# Designing an antibody Fv against an archaeal ribosomal L7Ae/L30e/S12e/Gadd45 family protein

Target sequence: MPKNQIDSVSGEIKKLLKSKRLIIGTQRTLKGLKEGKLQRVYVSSNCPASVRQDIAHYVRIHPVEIVEMEQPNEDVGVLCKKPFLISVLGLLKEGTA

Starting Fv, numbered sequentially along each chain: VH: EVQLQESGPSLVKPSQTLSLTCSVTGDLVIVYAWSWIRKFPGNKLEYMGYIRVGDITYYHPSLKSRISITRDTSKNQYYLQLNSVTTEDTATYYCARDTGEYWGQGTSVTVSS VL: DIVLTQSPATLSVTPGDSVSLSCRASQSIRSYLHWYQQKSHESPRLLIKYASQSLSGIPSRFSGSGSGTDFTLSINSVETEDFGMYFCQQRYSEPKTFGGGTKLEIK

Predicted structure:
Amino acid sequence: MPKNQIDSVSGEIKKLLKSKRLIIGTQRTLKGLKEGKLQRVYVSSNCPASVRQDIAHYVRIHPVEIVEMEQPNEDVGVLCKKPFLISVLGLLKEGTA
Amino acid sequence: EVQLQESGPSLVKPSQTLSLTCSVTGDLVIVYAWSWIRKFPGNKLEYMGYIRVGDITYYHPSLKSRISITRDTSKNQYYLQLNSVTTEDTATYYCARDTGEYWGQGTSVTVSS
Amino acid sequence: DIVLTQSPATLSVTPGDSVSLSCRASQSIRSYLHWYQQKSHESPRLLIKYASQSLSGIPSRFSGSGSGTDFTLSINSVETEDFGMYFCQQRYSEPKTFGGGTKLEIK
């Protein structure tokens, strides 16, 4: 269903899916954010409020750019070619081990 | 609370460059995506573009040759530059957080010789 | 570009009436539609996001419905502060586009 959706963020995610730098899922992304390892965080349009609050908390401590996706978590799952809902993605800093 | 405020000239002559500043308080410009929207006489709204993480920009195709959106994260500001204006660029210009929840009050710009 | 057609262009009502405003898209945008209110001399105010999602601080008399191409903003029991312009915006595909607006005015 995101087919024919023209959106620069979804195009970015498609390219990043091949990299080892894209973290999928809320818990893994929050862990990376807490540890200061992330360059960006992507949130679905229907990301739960509690998760958004957690992200905002850590971003205030270590400013990390937040990409607010137009897609709900169902469509983010489809975009990432996963059979489950995805509310949050994280992009690791280059060179992070 | 988040507040946005546009500033810049209210009158610009044709062929000149329109330059506007959006000053943001209560949010960090480095963190979110920030857009410019304009409202023409007759109540037509046009989404002009945004700037986001990594200084990545999007521009409406009709404006792509003339528009530039930039930011200065140390000043917590972002900017609109529209080159080669004509009277058809007369509008109220708004800055906004791209998700739509926070808008500036708008600034009226007239392009007239 | 995805065209949004709003109807009616003007809706004249008495405070207390319940109303429905229509937004129709030129192709499916699923539920990627926002509704805004803009009163005279004010900036747009987001009322409903993604067709039907409510926002904190927006009166419950505002609700949105629809998906695909046909969308409705409903206002139950219009209040005097509700008069002004209403715009829909699609966020499905770039460029994001707005409808032409519906003016809600006092009868």

Every structure and binding outcome here is computed, and none comes from an experiment.

## Round 1: heavy V to A at position 31, heavy V to Y at position 53

Heavy V31 in CDR-H1 packs against target V59 and I66 and forms a backbone hydrogen bond with I66. Heavy V53 in CDR-H2 rests on target E65. What do these mutations do to target engagement?

Prediction: Probably little, so the parent sequence stays. Heavy A31 keeps the backbone bond but loses the packing, while heavy Y53 still meets target E65. Opposing effects could be cancelling.

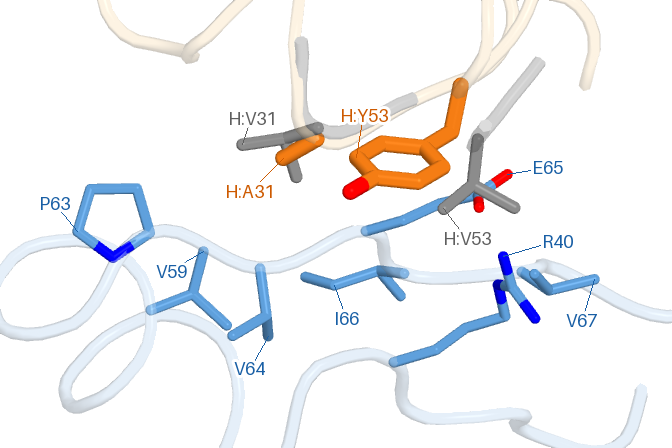
Heavy V to A at 31 and V to Y at 53 near target V59, E65 and I66, with old side chains gray, new ones orange and target residues blue. The close-ups each come from a single predicted structure, whose polar contacts are dashed; some don't hold up in repeat predictions, and the text doesn't count them.

## Round 2: heavy Y to T at position 32, light Y to N at position 92

Heavy Y32 packs on target I66 and E68. Light Y92 in CDR-L3 hydrogen-bonds to the backbone of target K3 and lies against Q5. Can this variant out-bind the parent sequence?

Prediction: No, it falls short. Heavy T32 only grazes its partners, light N92 makes no lasting contact, and heavy V31 loses its hold. Both smaller side chains plausibly leave gaps.

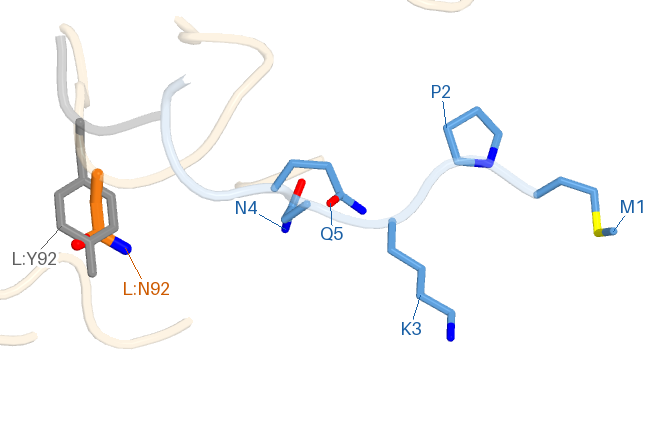
Light Y to N at 92 beside target K3 and Q5.

## Round 3: light S to Y at position 28, light Y to M at position 92

Light S28 in CDR-L1 has no regular partner, while light Y92 holds target K3 and Q5. Would this be a stronger or a weaker candidate?

Prediction: Much weaker, it seems. No reliable binding arrangement emerges, so contacts cannot show which mutation matters.

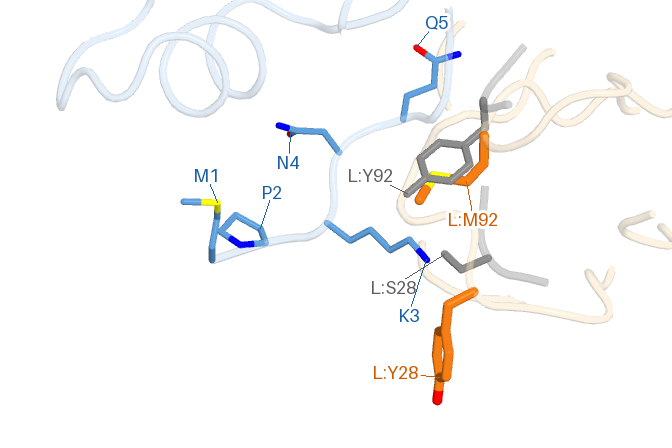
Light S to Y at 28 and Y to M at 92 near target M1 through Q5.

## Round 4: light Y to D at position 32, light Y to N at position 92

Light Y32 in CDR-L1 packs on target Q5, E70, Q71 and P72 and hydrogen-bonds to D75. Light Y92 also touches target Q5. How does engagement respond?

Prediction: It is probably far weaker, and the Fv's placement becomes uncertain. Aspartate may hurt by removing a broad ring and adding negative charge near target E70 and D75.

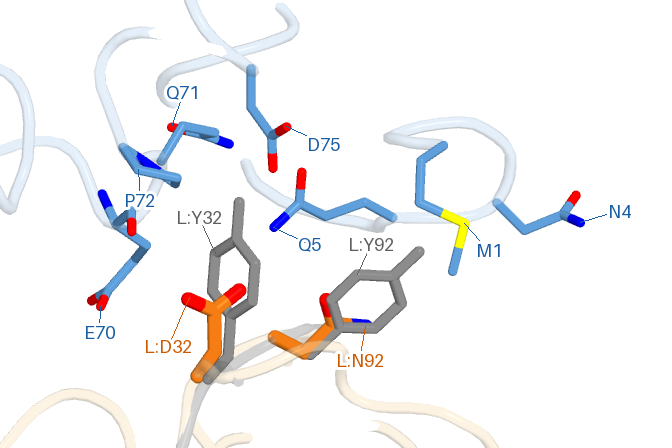
Light Y to D at 32 and Y to N at 92, overlaid on the parent's pose near target Q5, E70 and D75.

## Round 5: heavy I to V at position 56, light Y to D at position 32

Heavy I56 only brushes target E12, whereas light Y32 covers the target's E70 to P72 loop. Can this pair beat the parent sequence?

Prediction: No, it falls far short, with no dependable docking. The aspartate, shared with round 4, is the likelier cause, though it is never tested alone.

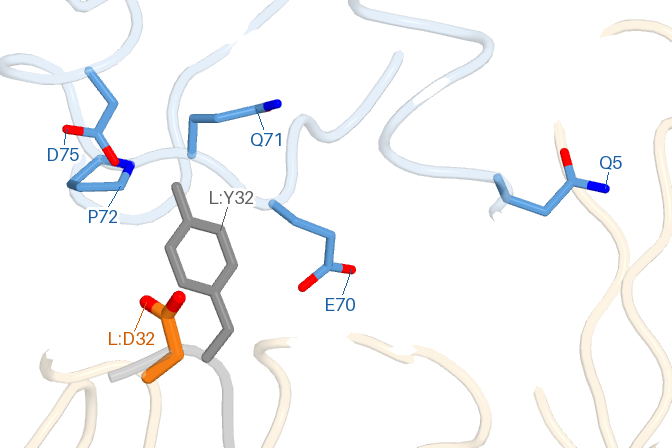
Light Y to D at 32 near target E70, P72 and D75.

## Round 6: light Y to E at position 32, light K to L at position 96

Light Y32 packs on target E70, and light K96 in CDR-L3 forms a salt bridge with it. Is the variant a stronger or a weaker binder?

Prediction: Far weaker, apparently, and no clear complex forms. Adding an acid while removing a base probably suits this acidic patch poorly.

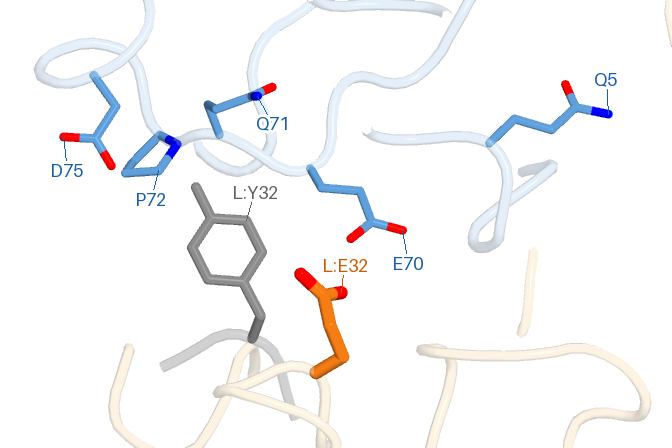
Light Y to E at 32 near target E70, P72 and D75.

## Round 7: heavy I to F at position 30, heavy G to N at position 54

Heavy I30 in CDR-H1 has no stable contact, and heavy G54 in CDR-H2 skims target E65. What follows for engagement?

Prediction: Probably a steep drop. The Fv finds no convincing position, and either larger residue could be responsible.

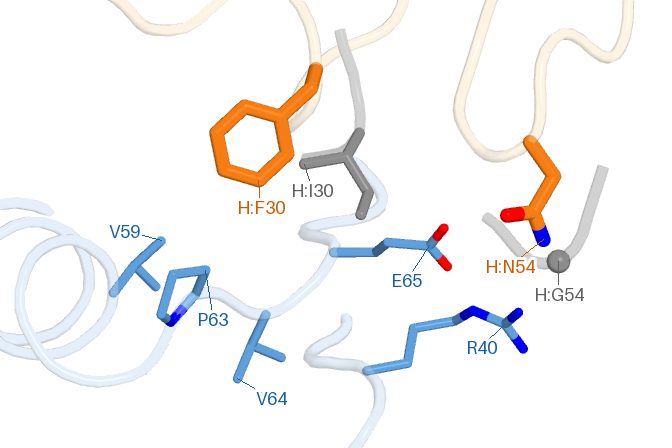
Heavy I to F at 30 and G to N at 54 near target P63 and E65.

## Round 8: heavy G to S at position 54

Heavy G54, at the edge of target E65, now changes alone. Can the serine variant out-bind the parent sequence?

Prediction: No, it trails badly, with its placement unresolved. The loop may need glycine's backbone freedom or lack room for a side chain, which would also fit round 7.

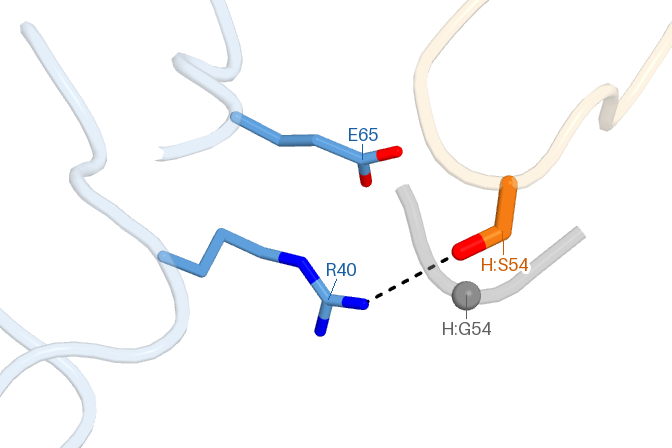
Heavy G to S at 54 near target R40 and E65.

## Round 9: light S to N at position 28, light R to Y at position 91

Light S28 has no steady partner, while light R91 in CDR-L3 packs on target E70 and pairs with its charge. Stronger candidate or weaker?

Prediction: Much weaker, it seems, without a trustworthy pose. Losing the salt bridge is a plausible cause, although round 3 also changes light S28 and fares similarly.

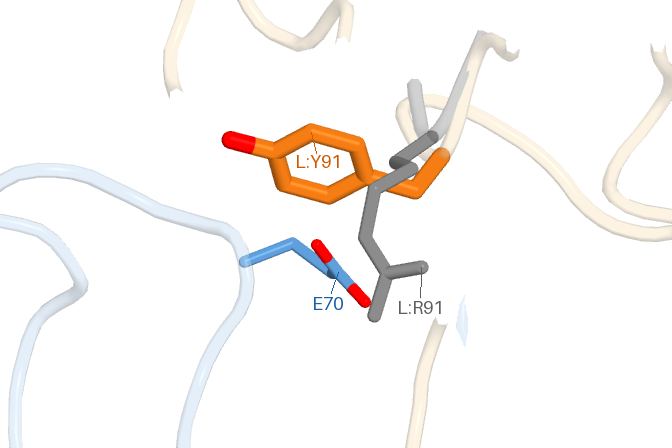
Light R to Y at 91, overlaid on the parent's pose beside target E70.

## Round 10: light R to Y at position 30, light Y to I at position 92

Light R30 touches target M1 and forms a salt bridge with D75. Light Y92 holds target K3 and Q5. What happens to engagement?

Prediction: Probably no change, and the parent sequence stays. Both new residues pack on target P2, and light I92 also meets Q5. This packing may offset the lost polar bonds.

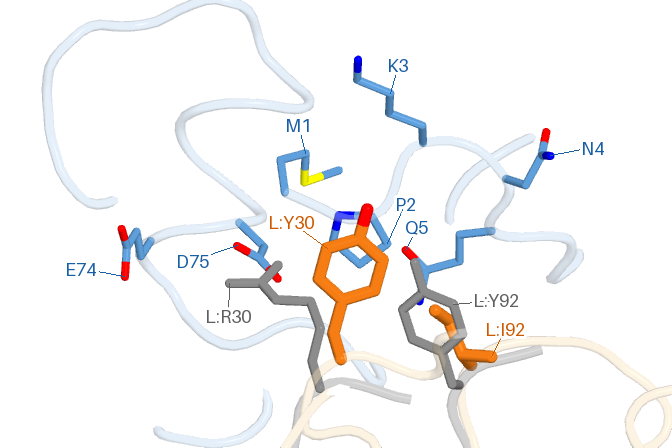
Light R to Y at 30 and Y to I at 92 near target P2, Q5 and D75.

## Round 11: heavy I to M at position 30, heavy D to Q at position 98

Heavy I30 lacks a partner, and heavy D98 in CDR-H3 sits near the similarly charged target E70. Can this variant outdo the parent sequence?

Prediction: Yes, and it becomes the parent sequence. Heavy M30 reaches target P63, and heavy Q98 hydrogen-bonds to target E70. Added packing and relieved repulsion may both help.

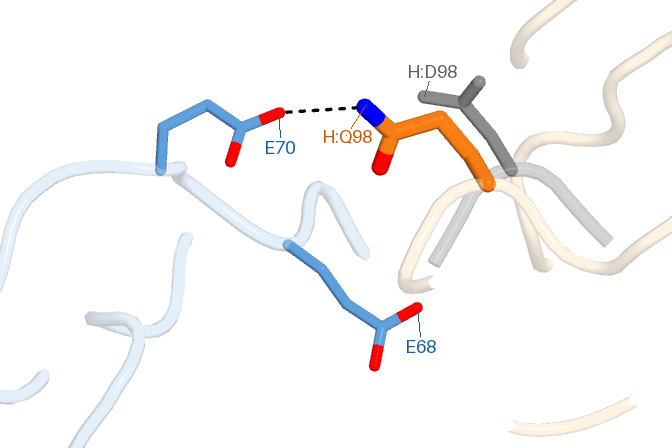
Heavy D to Q at 98 beside target E68 and E70.

## Round 12: heavy Y to V at position 50, light Y to I at position 32

Heavy Y50 in CDR-H2 hydrogen-bonds to target S8. Light Y32 packs on target Q5, E70 and Q71 and bonds to D75. Would binding be stronger or weaker?

Prediction: Far weaker, it appears, with no settled pose. Isoleucine is neutral, so the recurring losses with light Y32 mutations may reflect the missing ring and hydroxyl as well as charge.

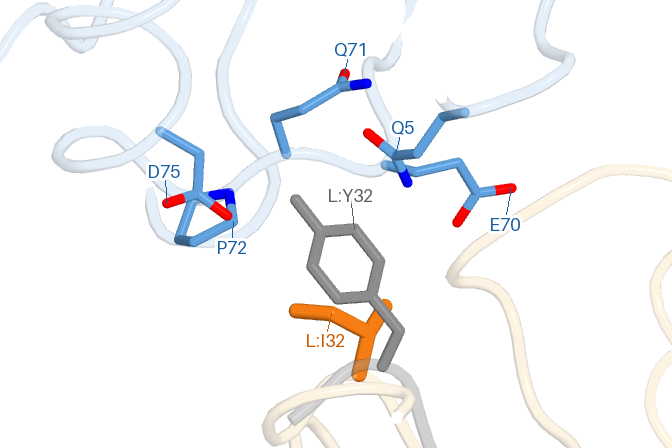
Light Y to I at 32, overlaid on the parent's pose near target E70 and D75.

## Round 13: heavy V to Y at position 53

Heavy V53, lying against target E65, changes alone this time. What is the consequence for engagement?

Prediction: Probably stronger engagement, and the mutation is carried forward. Heavy Y53 still packs on target E65, perhaps covering more of the strand, while heavy Q98 loses its bond to target E70. In round 1, the alanine or the different background may mask this benefit.

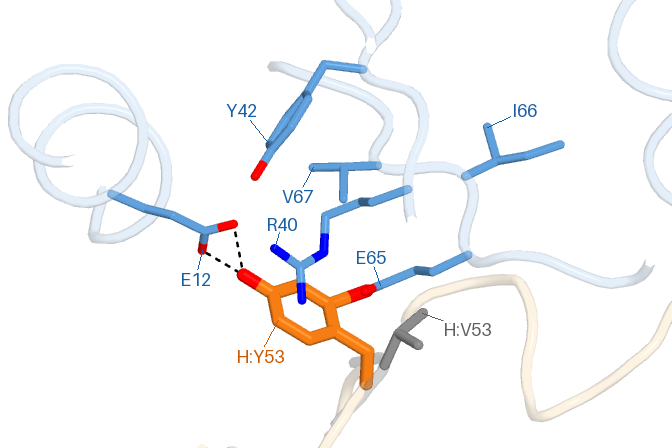
Heavy V to Y at 53 near target E12, R40, E65 and V67.

## Round 14: heavy R to L at position 97

Heavy R97 in CDR-H3 forms a salt bridge with target E68. Can the leucine variant out-bind the parent sequence?

Prediction: No, it falls short. Heavy L97 finds no partner and heavy Y32 slips off target E68, although heavy Q98 regains its bond. The charge pairing probably matters.

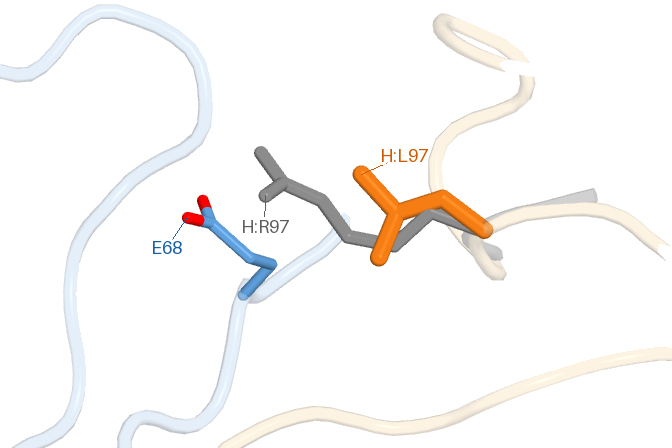
Heavy R to L at 97 beside target E68.

## Round 15: heavy T to N at position 99, light Y to V at position 50

Heavy T99 packs on target E68. Light Y50 in CDR-L2 packs on target S45 and E70 and hydrogen-bonds to the latter. Is this a stronger or a weaker candidate?

Prediction: Stronger, it seems, and both mutations join the parent sequence. Heavy N99 adds a hydrogen bond to target E68, light V50 fits against target S45 and P72, and heavy E101 gains a salt bridge with target R52. Either mutation could drive the gain.

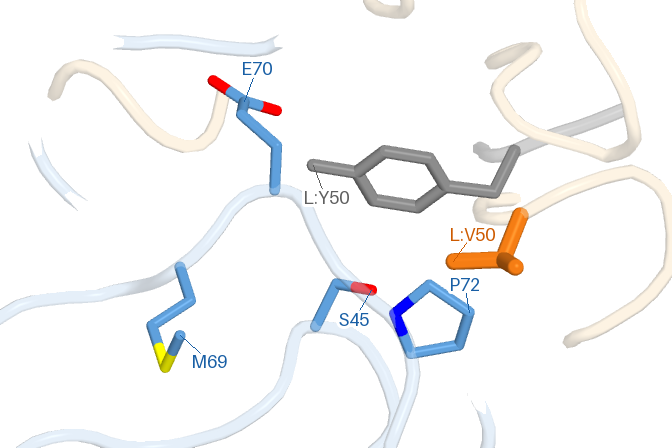
Light Y to V at 50 near target S45, E70 and P72.

## Round 16: heavy R to Q at position 97, light R to G at position 91

Heavy R97 pairs with target E68 but lies near the positive target R52. Light R91 pairs with target E70. How does engagement fare?

Prediction: It is probably much weaker. Heavy Q97 has no lasting contact, and light G91 scarcely reaches target I6 and E70. Losing both salt bridges likely outweighs any relief from repulsion.

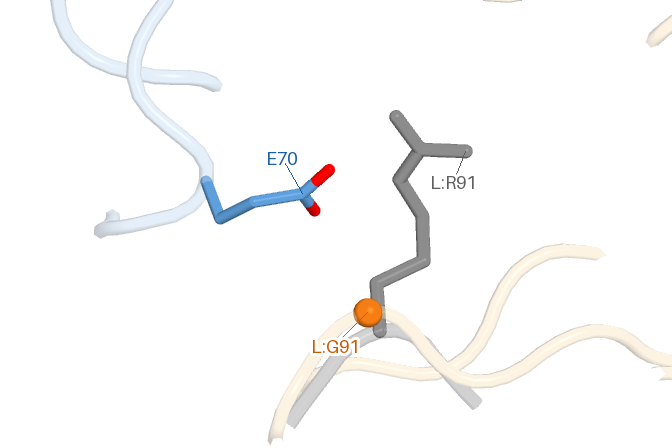
Light R to G at 91 beside target E70.

## Round 17: light Y to R at position 92, light E to Y at position 94

Light Y92 now packs on target I6, and light E94 grazes target Q5 and I6. Can this variant surpass the parent sequence?

Prediction: No, it roughly ties and is not kept. Light R92 loses contact while light Y94 packs on target D7, possibly an even trade.

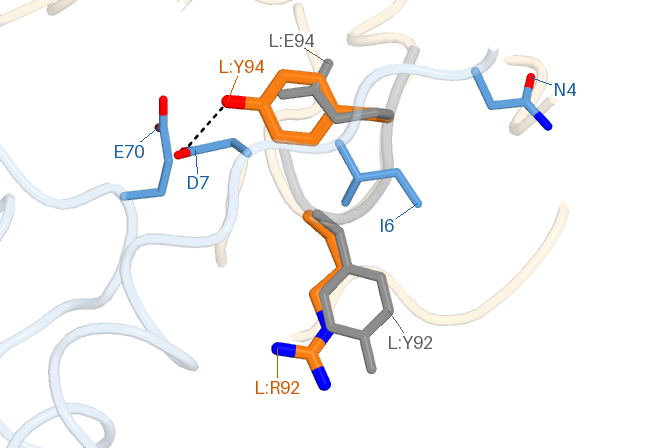
Light Y to R at 92 and E to Y at 94 near target I6 and D7.

## The final design

The round 15 design is the best overall and is predicted to bind far better than the start. It carries heavy M30, Y53, Q98 and N99, and light V50.

Final sequence: VH: EVQLQESGPSLVKPSQTLSLTCSVTGDLVMVYAWSWIRKFPGNKLEYMGYIRYGDITYYHPSLKSRISITRDTSKNQYYLQLNSVTTEDTATYYCARQNGEYWGQGTSVTVSS VL: DIVLTQSPATLSVTPGDSVSLSCRASQSIRSYLHWYQQKSHESPRLLIKVASQSLSGIPSRFSGSGSGTDFTLSINSVETEDFGMYFCQQRYSEPKTFGGGTKLEIK

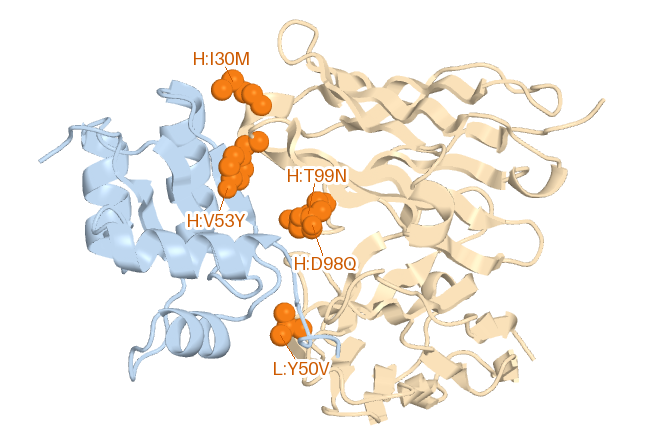
The whole final complex, with the target pale blue, the binder pale orange and side chains that differ from the start as orange spheres.

## What this target wants

The predictions favor positive and neutral polar side chains around the target's acidic center. Heavy R97 and N99 engage target E68, while light R91, light K96 and heavy Q98 engage target E70. Light Y32 spreads its ring over the neighboring loop and hydrogen-bonds to target D75.

Around this center, the models favor hydrophobic packing: heavy M30 on target P63, heavy V31 and Y32 on target I66, and compact light V50 on target P72. The aromatic heavy Y53 ultimately covers target R40, E65 and V67 and hydrogen-bonds to E12. Light positions 30, 92 and 94 tolerate some paired substitutions.

The predictions argue against placing acids near target E70 and D75, removing the bases that pair with target E68 and E70, replacing light Y32, or adding a side chain at heavy G54. Of these, only the cases for keeping heavy R97 and G54 rest on single mutations.